The target is malonate decarboxylase holo-[acyl-carrier-protein] synthase from Burkholderia, or possibly one domain of it.

Target sequence: LPALADVLAVAPDAWRATLRELDALGVRCGVRGRVFGSLAWQALTGERYLSASSDLDIVFPLPAAASLAALLDGLATLDARAPMRIDGELLRDDGAGVNWRELHARLPEVAVKTAIAVELMSADAFTGGAR

Starting minibinder sequence: SKEARKKKYAEKLENYLDTVVRVLPPGRVEEAGELVKAFMRFKGISIEDFDEIAERVVEKAPEERRESAKEILKKIKEVIESQ

The predicted pose of the binder on its target:
Amino acid sequence: LPALADVLAVAPDAWRATLRELDALGVRCGVRGRVFGSLAWQALTGERYLSASSDLDIVFPLPAAASLAALLDGLATLDARAPMRIDGELLRDDGAGVNWRELHARLPEVAVKTAIAVELMSADAFTGGAR
Amino acid sequence: SKEARKKKYAEKLENYLDTVVRVLPPGRVEEAGELVKAFMRFKGISIEDFDEIAERVVEKAPEERRESAKEILKKIKEVIESQ
Repeated sequence: LPALADVLAVAPDAWRATLRELDALGVRCGVRGRVFGSLAWQALTGERYLSASSDLDIVFPLPAAASLAALLDGLATLDARAPMRIDGELLRDDGAGVNWRELHARLPEVAVKTAIAVELMSADAFTGGAR
Repeated sequence: SKEARKKKYAEKLENYLDTVVRVLPPGRVEEAGELVKAFMRFKGISIEDFDEIAERVVEKAPEERRESAKEILKKIKEVIESQ
């Protein structure tokens, strides 16, 4: 998946500040974000996929436990002022992913997406690396 | 609605694949496959849905490009199914 720095040139001008802030947030939390969806496809093909209503589809590696709240709070802050909706996934090193909003909202259970299934589990089970 | 969101994402993936079979440089098929894999995982698109979408992409292609489109989509499916 493309890194945020690799997609700046094909992103709308209005998105570039937010993309830079997202990368900086990730760096402060010890992780680097990567894009998928329309922006990544635009970077790969050179064709236009983004519209005025497009989301930013981004994935972050799940950071260390001490940094998770900072990443989620930073995502919420950026999402509130961004020119697009930030549709972010936090990815465990085993490939399981959860939408950042579910973790930020502190839901009792989160929808964990794997290669083969969607499973409900507690946020603690997801972030603790429970198998 | 849930059906509307599922249709939305299927249409997006179809549009990505329509463009890929038309313009993708040969050396970048694995990159396309990884993007398809991620999109399917995070948006909830099944391999059966991929197969249906791929059939439509081939059918829409001009006759002279249909065999090339099939080859590209086969390679993308191999990436989706790989570890």

All structures and effects described here are model predictions, and none has been checked by experiment.

Q: What happens with Leu35Trp, in the binder's second helix?

A: The change is predicted to be harmful. Leucine rests against the target's Ala40, Trp41 and Leu44. Tryptophan keeps these contacts and also reaches the target's Leu1 and Pro2. Touching more surface does not guarantee a better fit, and the bulky ring may suit this hydrophobic patch less well.

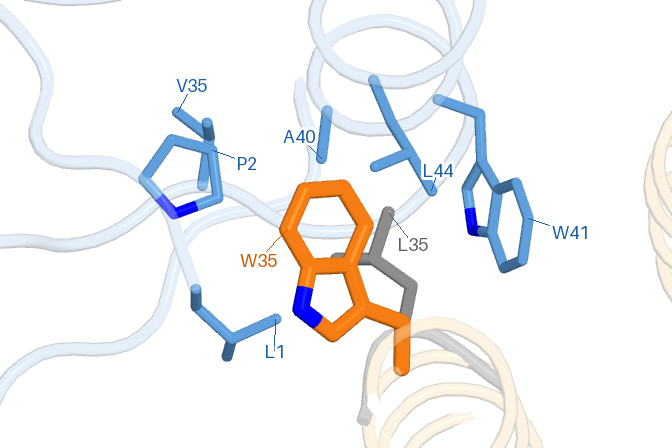
Leu35Trp near the target's Ala40, Trp41 and Leu44, with the old side chain gray, the new one orange and target residues blue. These views use one predicted model apiece and draw its polar contacts as dashes; the text follows the consensus of the predictions, so the two can differ.

Q: How does Val36Ile, one position along, fare?

A: It is predicted to be harmless, but no help. Both side chains lie against the target's Trp41, and isoleucine's extra carbon finds no new partner. The starting design is kept.

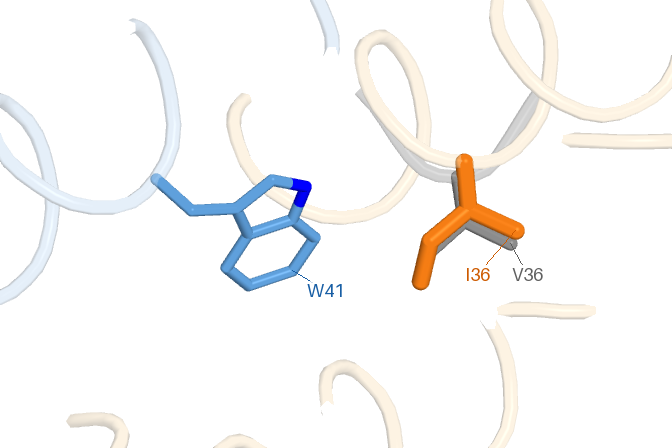
Val36Ile beside the target's Trp41.

Q: What does Leu24Val do in the loop after the binder's first helix?

A: Computed binding stays about level. Leucine touches the target's Leu44, whereas the shorter valine only grazes the target's Thr45. That loop contact seems to contribute little by itself, and the change is not adopted.

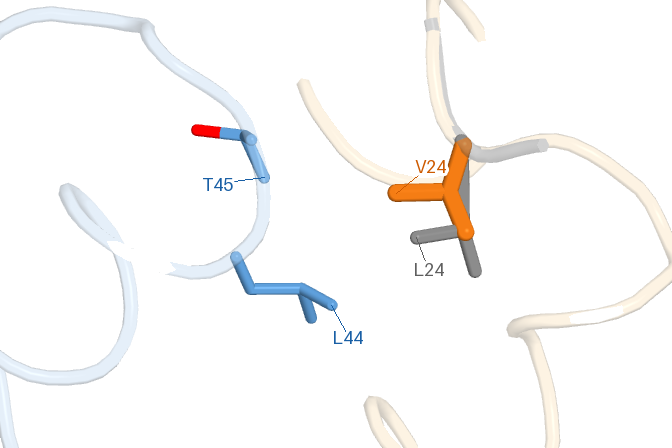
Leu24Val with the target's Leu44 and Thr45.

Q: What about Thr19Leu, in the first helix?

A: Predicted affinity hardly moves. Leucine still meets the target's Glu47 and Tyr49 but cannot make threonine's hydrogen bond to Tyr49. The binder's Arg22 also loses its salt bridge to Glu47, while its Val23 gains contact with the target's Thr45. Gains and losses may cancel, and threonine stays.

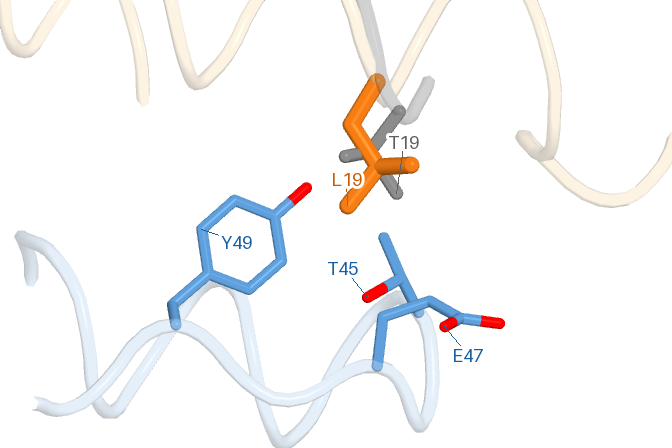
Thr19Leu near the target's Thr45, Glu47 and Tyr49.

Q: What is the effect of Arg41Val, in the binder's second helix?

A: It is predicted to be harmless. Arginine hydrogen-bonds to the backbone of the target's Gly95 and leans on its Thr114 and Ala115. Valine gives up the bond, keeps the other contacts and adds the target's Lys113. The bond appears dispensable, but with nothing gained overall, arginine remains.

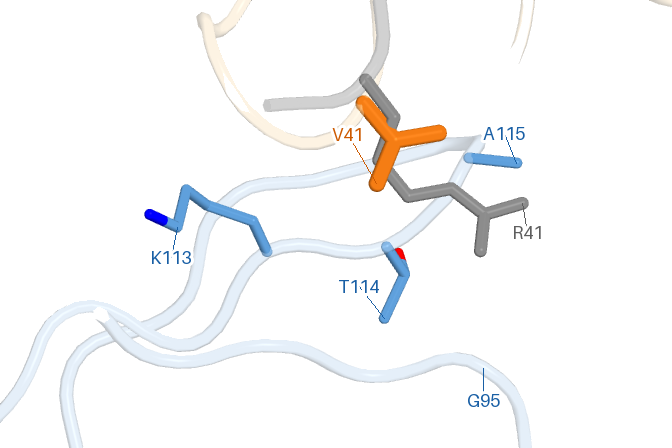
Arg41Val with the target's Gly95, Lys113, Thr114 and Ala115.

Q: How does Tyr16Glu, in the first helix, compare?

A: It comes out ahead in the prediction. Tyrosine hydrogen-bonds to the target's Ser38 and touches its Trp41 and Tyr49. Glutamate stays against both rings but bonds to Trp41 instead, plausibly because its carboxylate is a good acceptor for the indole NH.

The binder's Lys12 takes over bonding to Ser38, and its Val23 meets the target's Thr45 and Glu47, although the binder's Thr19 and Arg22 lose their polar links. This variant becomes the best design so far.

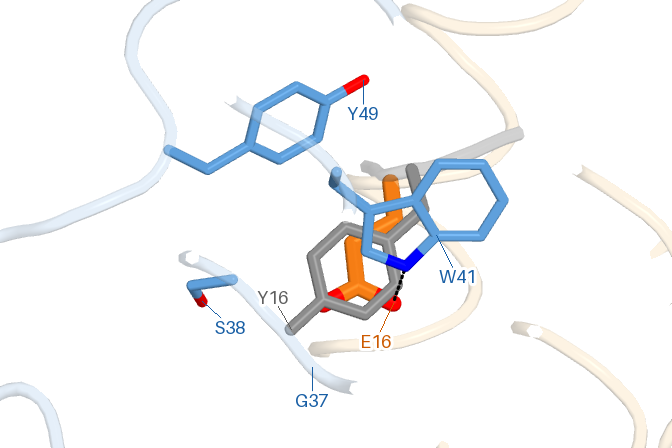
Tyr16Glu among the target's Ser38, Trp41 and Tyr49.

Q: With Glu16 in the binder, what does Arg41Val do?

A: Computed binding is again about the same. As before, valine trades the bond to the target's Gly95 for contact with its Lys113. The position looks tolerant in both backgrounds, and the change is left out.

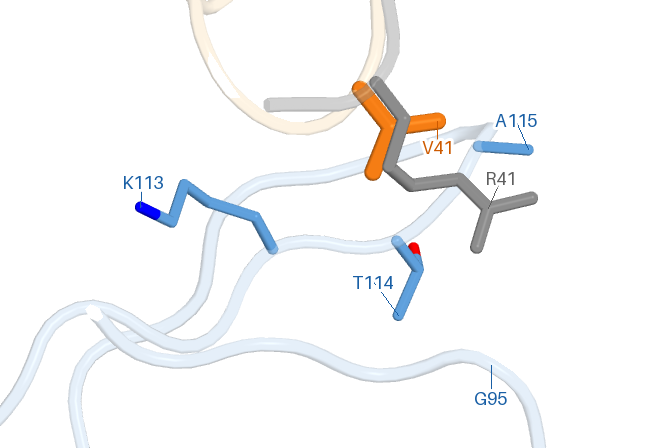
Arg41Val near the target's Gly95, Lys113, Thr114 and Ala115.

Q: What follows from Glu16His?

A: Predicted affinity decreases sharply. Histidine touches the target's Ser38, Trp41 and Tyr49 and makes a backbone hydrogen bond with Tyr49. However, the bond to Trp41 disappears, as does the one from the binder's Lys12 to Ser38. Polarity alone does not seem enough to replace glutamate, which stays.

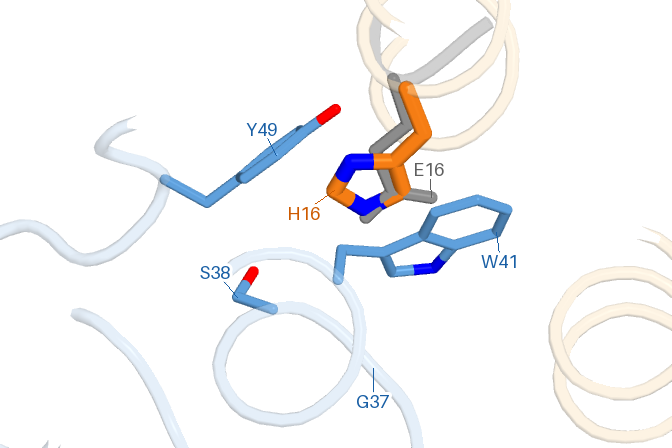
Glu16His with the target's Ser38, Trp41 and Tyr49.

Q: How does Glu34Leu, in the second helix, turn out?

A: It is predicted to be very harmful and is rejected. Either side chain only brushes the target's Leu1, so direct contacts do not explain the result. Replacing a probably exposed charge with a hydrophobic group may disturb the binder itself.

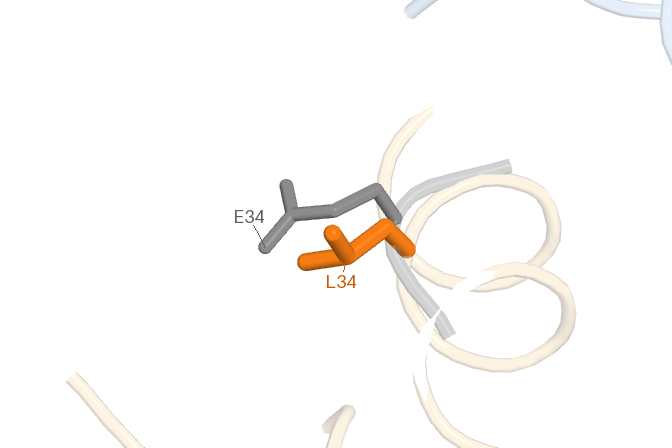
Glu34Leu, with no target residue close enough to be drawn.

Q: And Phe42Lys, farther along the same helix?

A: Computed binding goes down steeply. Phenylalanine nestles among the target's Phe36, Val59, Glu89 and Leu91. Lysine keeps only Phe36 of these, while forming salt bridges to the target's Asp57 and Asp87 and a backbone hydrogen bond with its Lys113. The new charge pairs apparently cannot repay the loss of a ring in a largely hydrophobic pocket, so phenylalanine is kept.

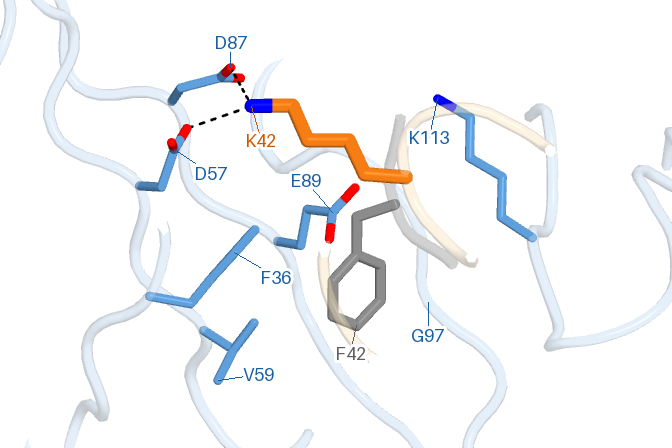
Phe42Lys with the target's Phe36, Asp57, Val59, Asp87 and Glu89.

Q: Where does Glu16Met leave the design?

A: It comes out behind in the prediction. Methionine lies against the target's Gly37, Trp41 and Tyr49 but lacks the hydrogen bond to Trp41, and the binder's Lys12 again releases the target's Ser38. A flexible chain of similar size seems a poor substitute for the carboxylate.

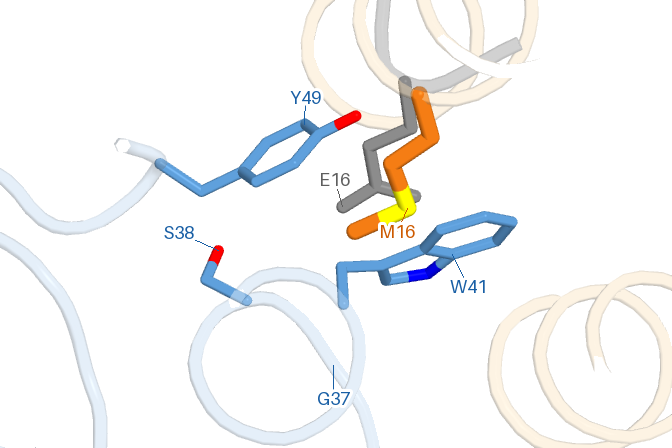
Glu16Met near the target's Gly37, Trp41 and Tyr49.

Q: What does Ala32Tyr do in the second helix?

A: Predicted affinity decreases greatly. Alanine sits against the target's Trp41, and tyrosine extends to its Leu44 as well. Meanwhile, the binder's Glu16 loses its bond to Trp41, and its Val20 loses touch with that ring. The large side chain probably crowds the interface and shifts the first helix.

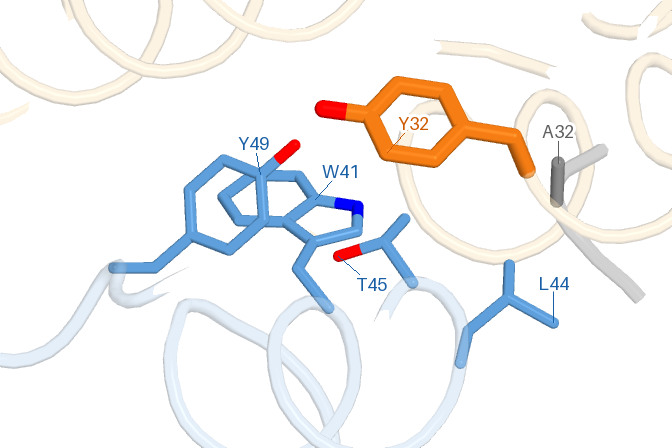
Ala32Tyr beside the target's Trp41, Leu44, Thr45 and Tyr49.

Q: What about Ala32Ile instead?

A: This too is predicted to be very harmful. Isoleucine still touches the target's Trp41, but the binder's Val23 and Leu24 lose the target's Thr45 and Leu44. New polar links from the binder's Lys8, Tyr9 and Lys12 to target aspartates suggest a displaced pose. Alanine stays.

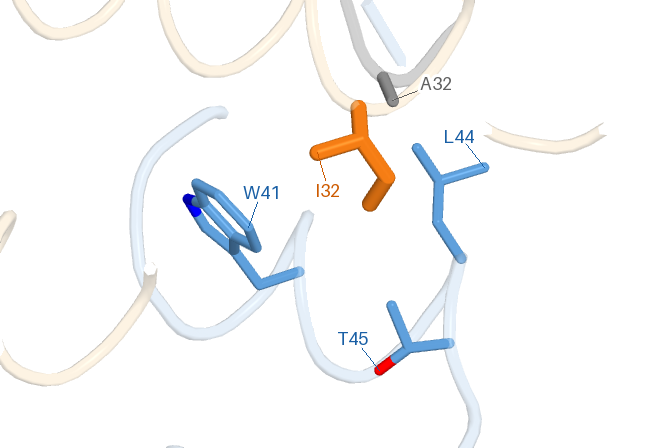
Ala32Ile with the target's Trp41, Leu44 and Thr45.

Q: How does Phe39Thr, also in the second helix, perform?

A: Computed binding goes up. Phenylalanine rests against the target's Phe36, which threonine hardly reaches. Elsewhere, the binder's Lys12 swaps the target's Ser38 for a salt bridge with Asp57, its Thr19 meets the target's Trp41, and its Glu16 gains a backbone hydrogen bond with the target's Tyr49.

Removing bulk may let the helices settle more favorably, although the contacts leave the cause uncertain. The best design so far now carries Tyr16Glu + Phe39Thr.

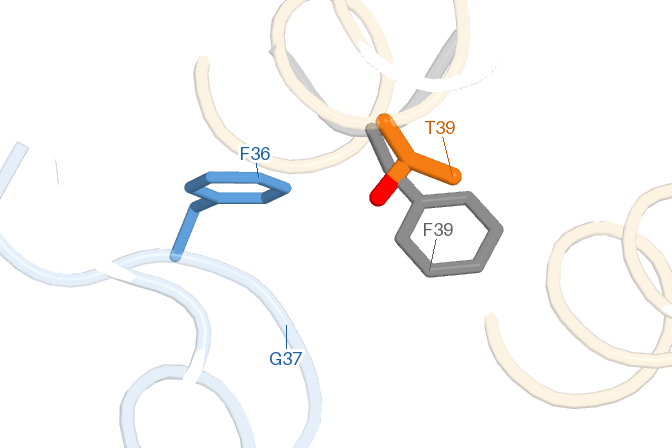
Phe39Thr beside the target's Phe36 and Gly37.

Q: With Thr39 in the binder, what does Glu16Met do?

A: It comes out far behind in the prediction. Methionine touches the target's Ser38, Trp41 and Tyr49 but forfeits glutamate's hydrogen bonds, and the binder's Lys12 loses its bridge to the target's Asp57. Tyrosine, histidine and methionine all lack the bond to Trp41, which suggests why glutamate is favored.

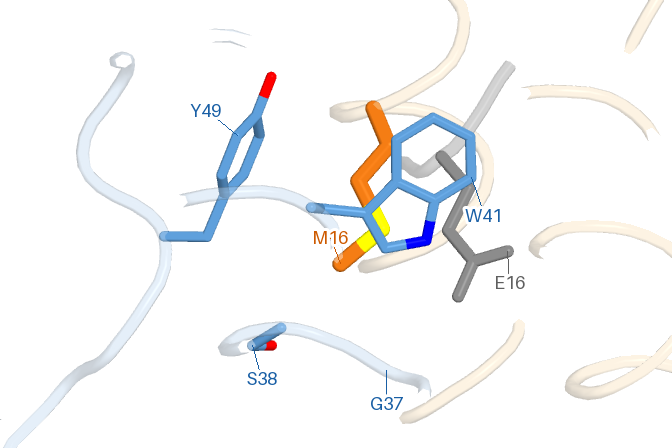
Glu16Met among the target's Ser38, Trp41 and Tyr49.

Q: What is the result of Ala32Val?

A: Predicted affinity decreases markedly. Valine reaches the target's Leu44 in addition to Trp41, but the binder's Lys12, Thr19 and Val23 each lose a contact. As with tyrosine and isoleucine, the first helix seems to shift. Even two extra carbons appear to be too many, and alanine is retained.

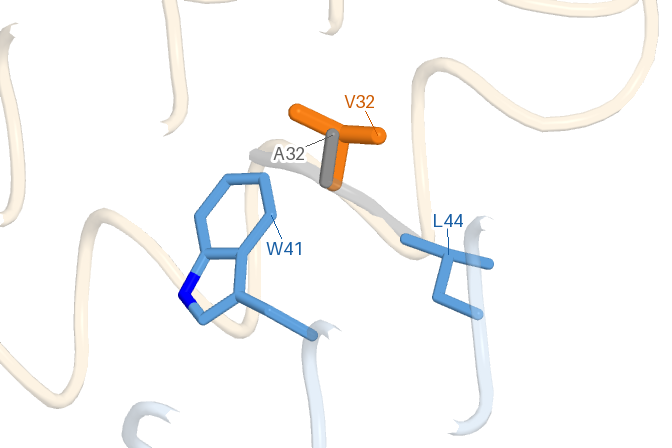
Ala32Val against the target's Trp41 and Leu44.

Q: What happens with Lys43Ser, in the second helix?

A: It is predicted to be harmful. Lysine lies along the target's Phe36 and forms salt bridges with its Asp57 and Asp87. The short, neutral serine makes no lasting contact with the target. This acidic patch seems to reward both reach and positive charge, so lysine stays.

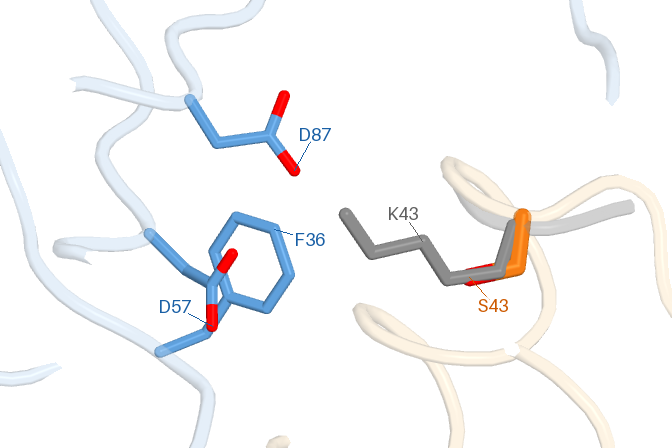
Lys43Ser with the target's Phe36, Asp57 and Asp87.

Q: How does Val20Thr, in the first helix, fare?

A: It is predicted to be helpful and is adopted. Threonine has nearly valine's shape and keeps the contact with the target's Trp41, while its hydroxyl adds a hydrogen bond to the target's Tyr49. The binder's Glu16 loses its backbone bond with Tyr49 but gains bonds to the side chain and backbone of the target's Ser38. The benefit probably comes from adding polar links without adding bulk.

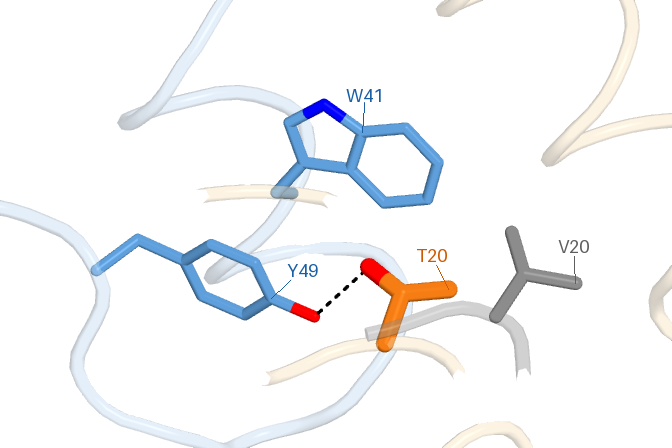
Val20Thr beside the target's Trp41 and Tyr49.

The best design overall carries Tyr16Glu + Phe39Thr + Val20Thr. It comes out far ahead of the starting design in the prediction, and its interface is modelled with confidence.

Final sequence: SKEARKKKYAEKLENELDTTVRVLPPGRVEEAGELVKATMRFKGISIEDFDEIAERVVEKAPEERRESAKEILKKIKEVIESQ

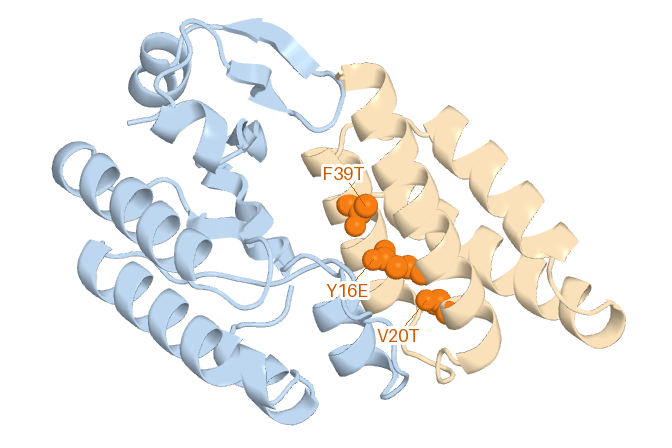
The whole final complex, with the target pale blue, the binder pale orange and the side chains that differ from the start as orange spheres.

The predictions favor a binder that closely surrounds the target's Trp41. On the polar side, they favor glutamate at binder position 16, bonding to the target's Trp41 and Ser38, and threonine at 20, bonding to its Tyr49. On the hydrophobic side, they favor a small alanine at 32, leucine at 35, and valine or isoleucine at 36.

Farther along, the binder is predicted to do best with phenylalanine at 42, in the pocket formed by the target's Phe36, Val59 and Leu91, and lysine at 43, facing its Asp57 and Asp87. Threonine is preferred to phenylalanine at 39, while binder positions 19, 24 and 41 tolerate the changes tried.

The predictions argue against enlarging the binder's Ala32 or Leu35, replacing its Glu16, putting lysine at 42, trimming Lys43 to serine, or placing leucine at 34. They favor a close fit and well-placed hydrogen bonds over extra bulk.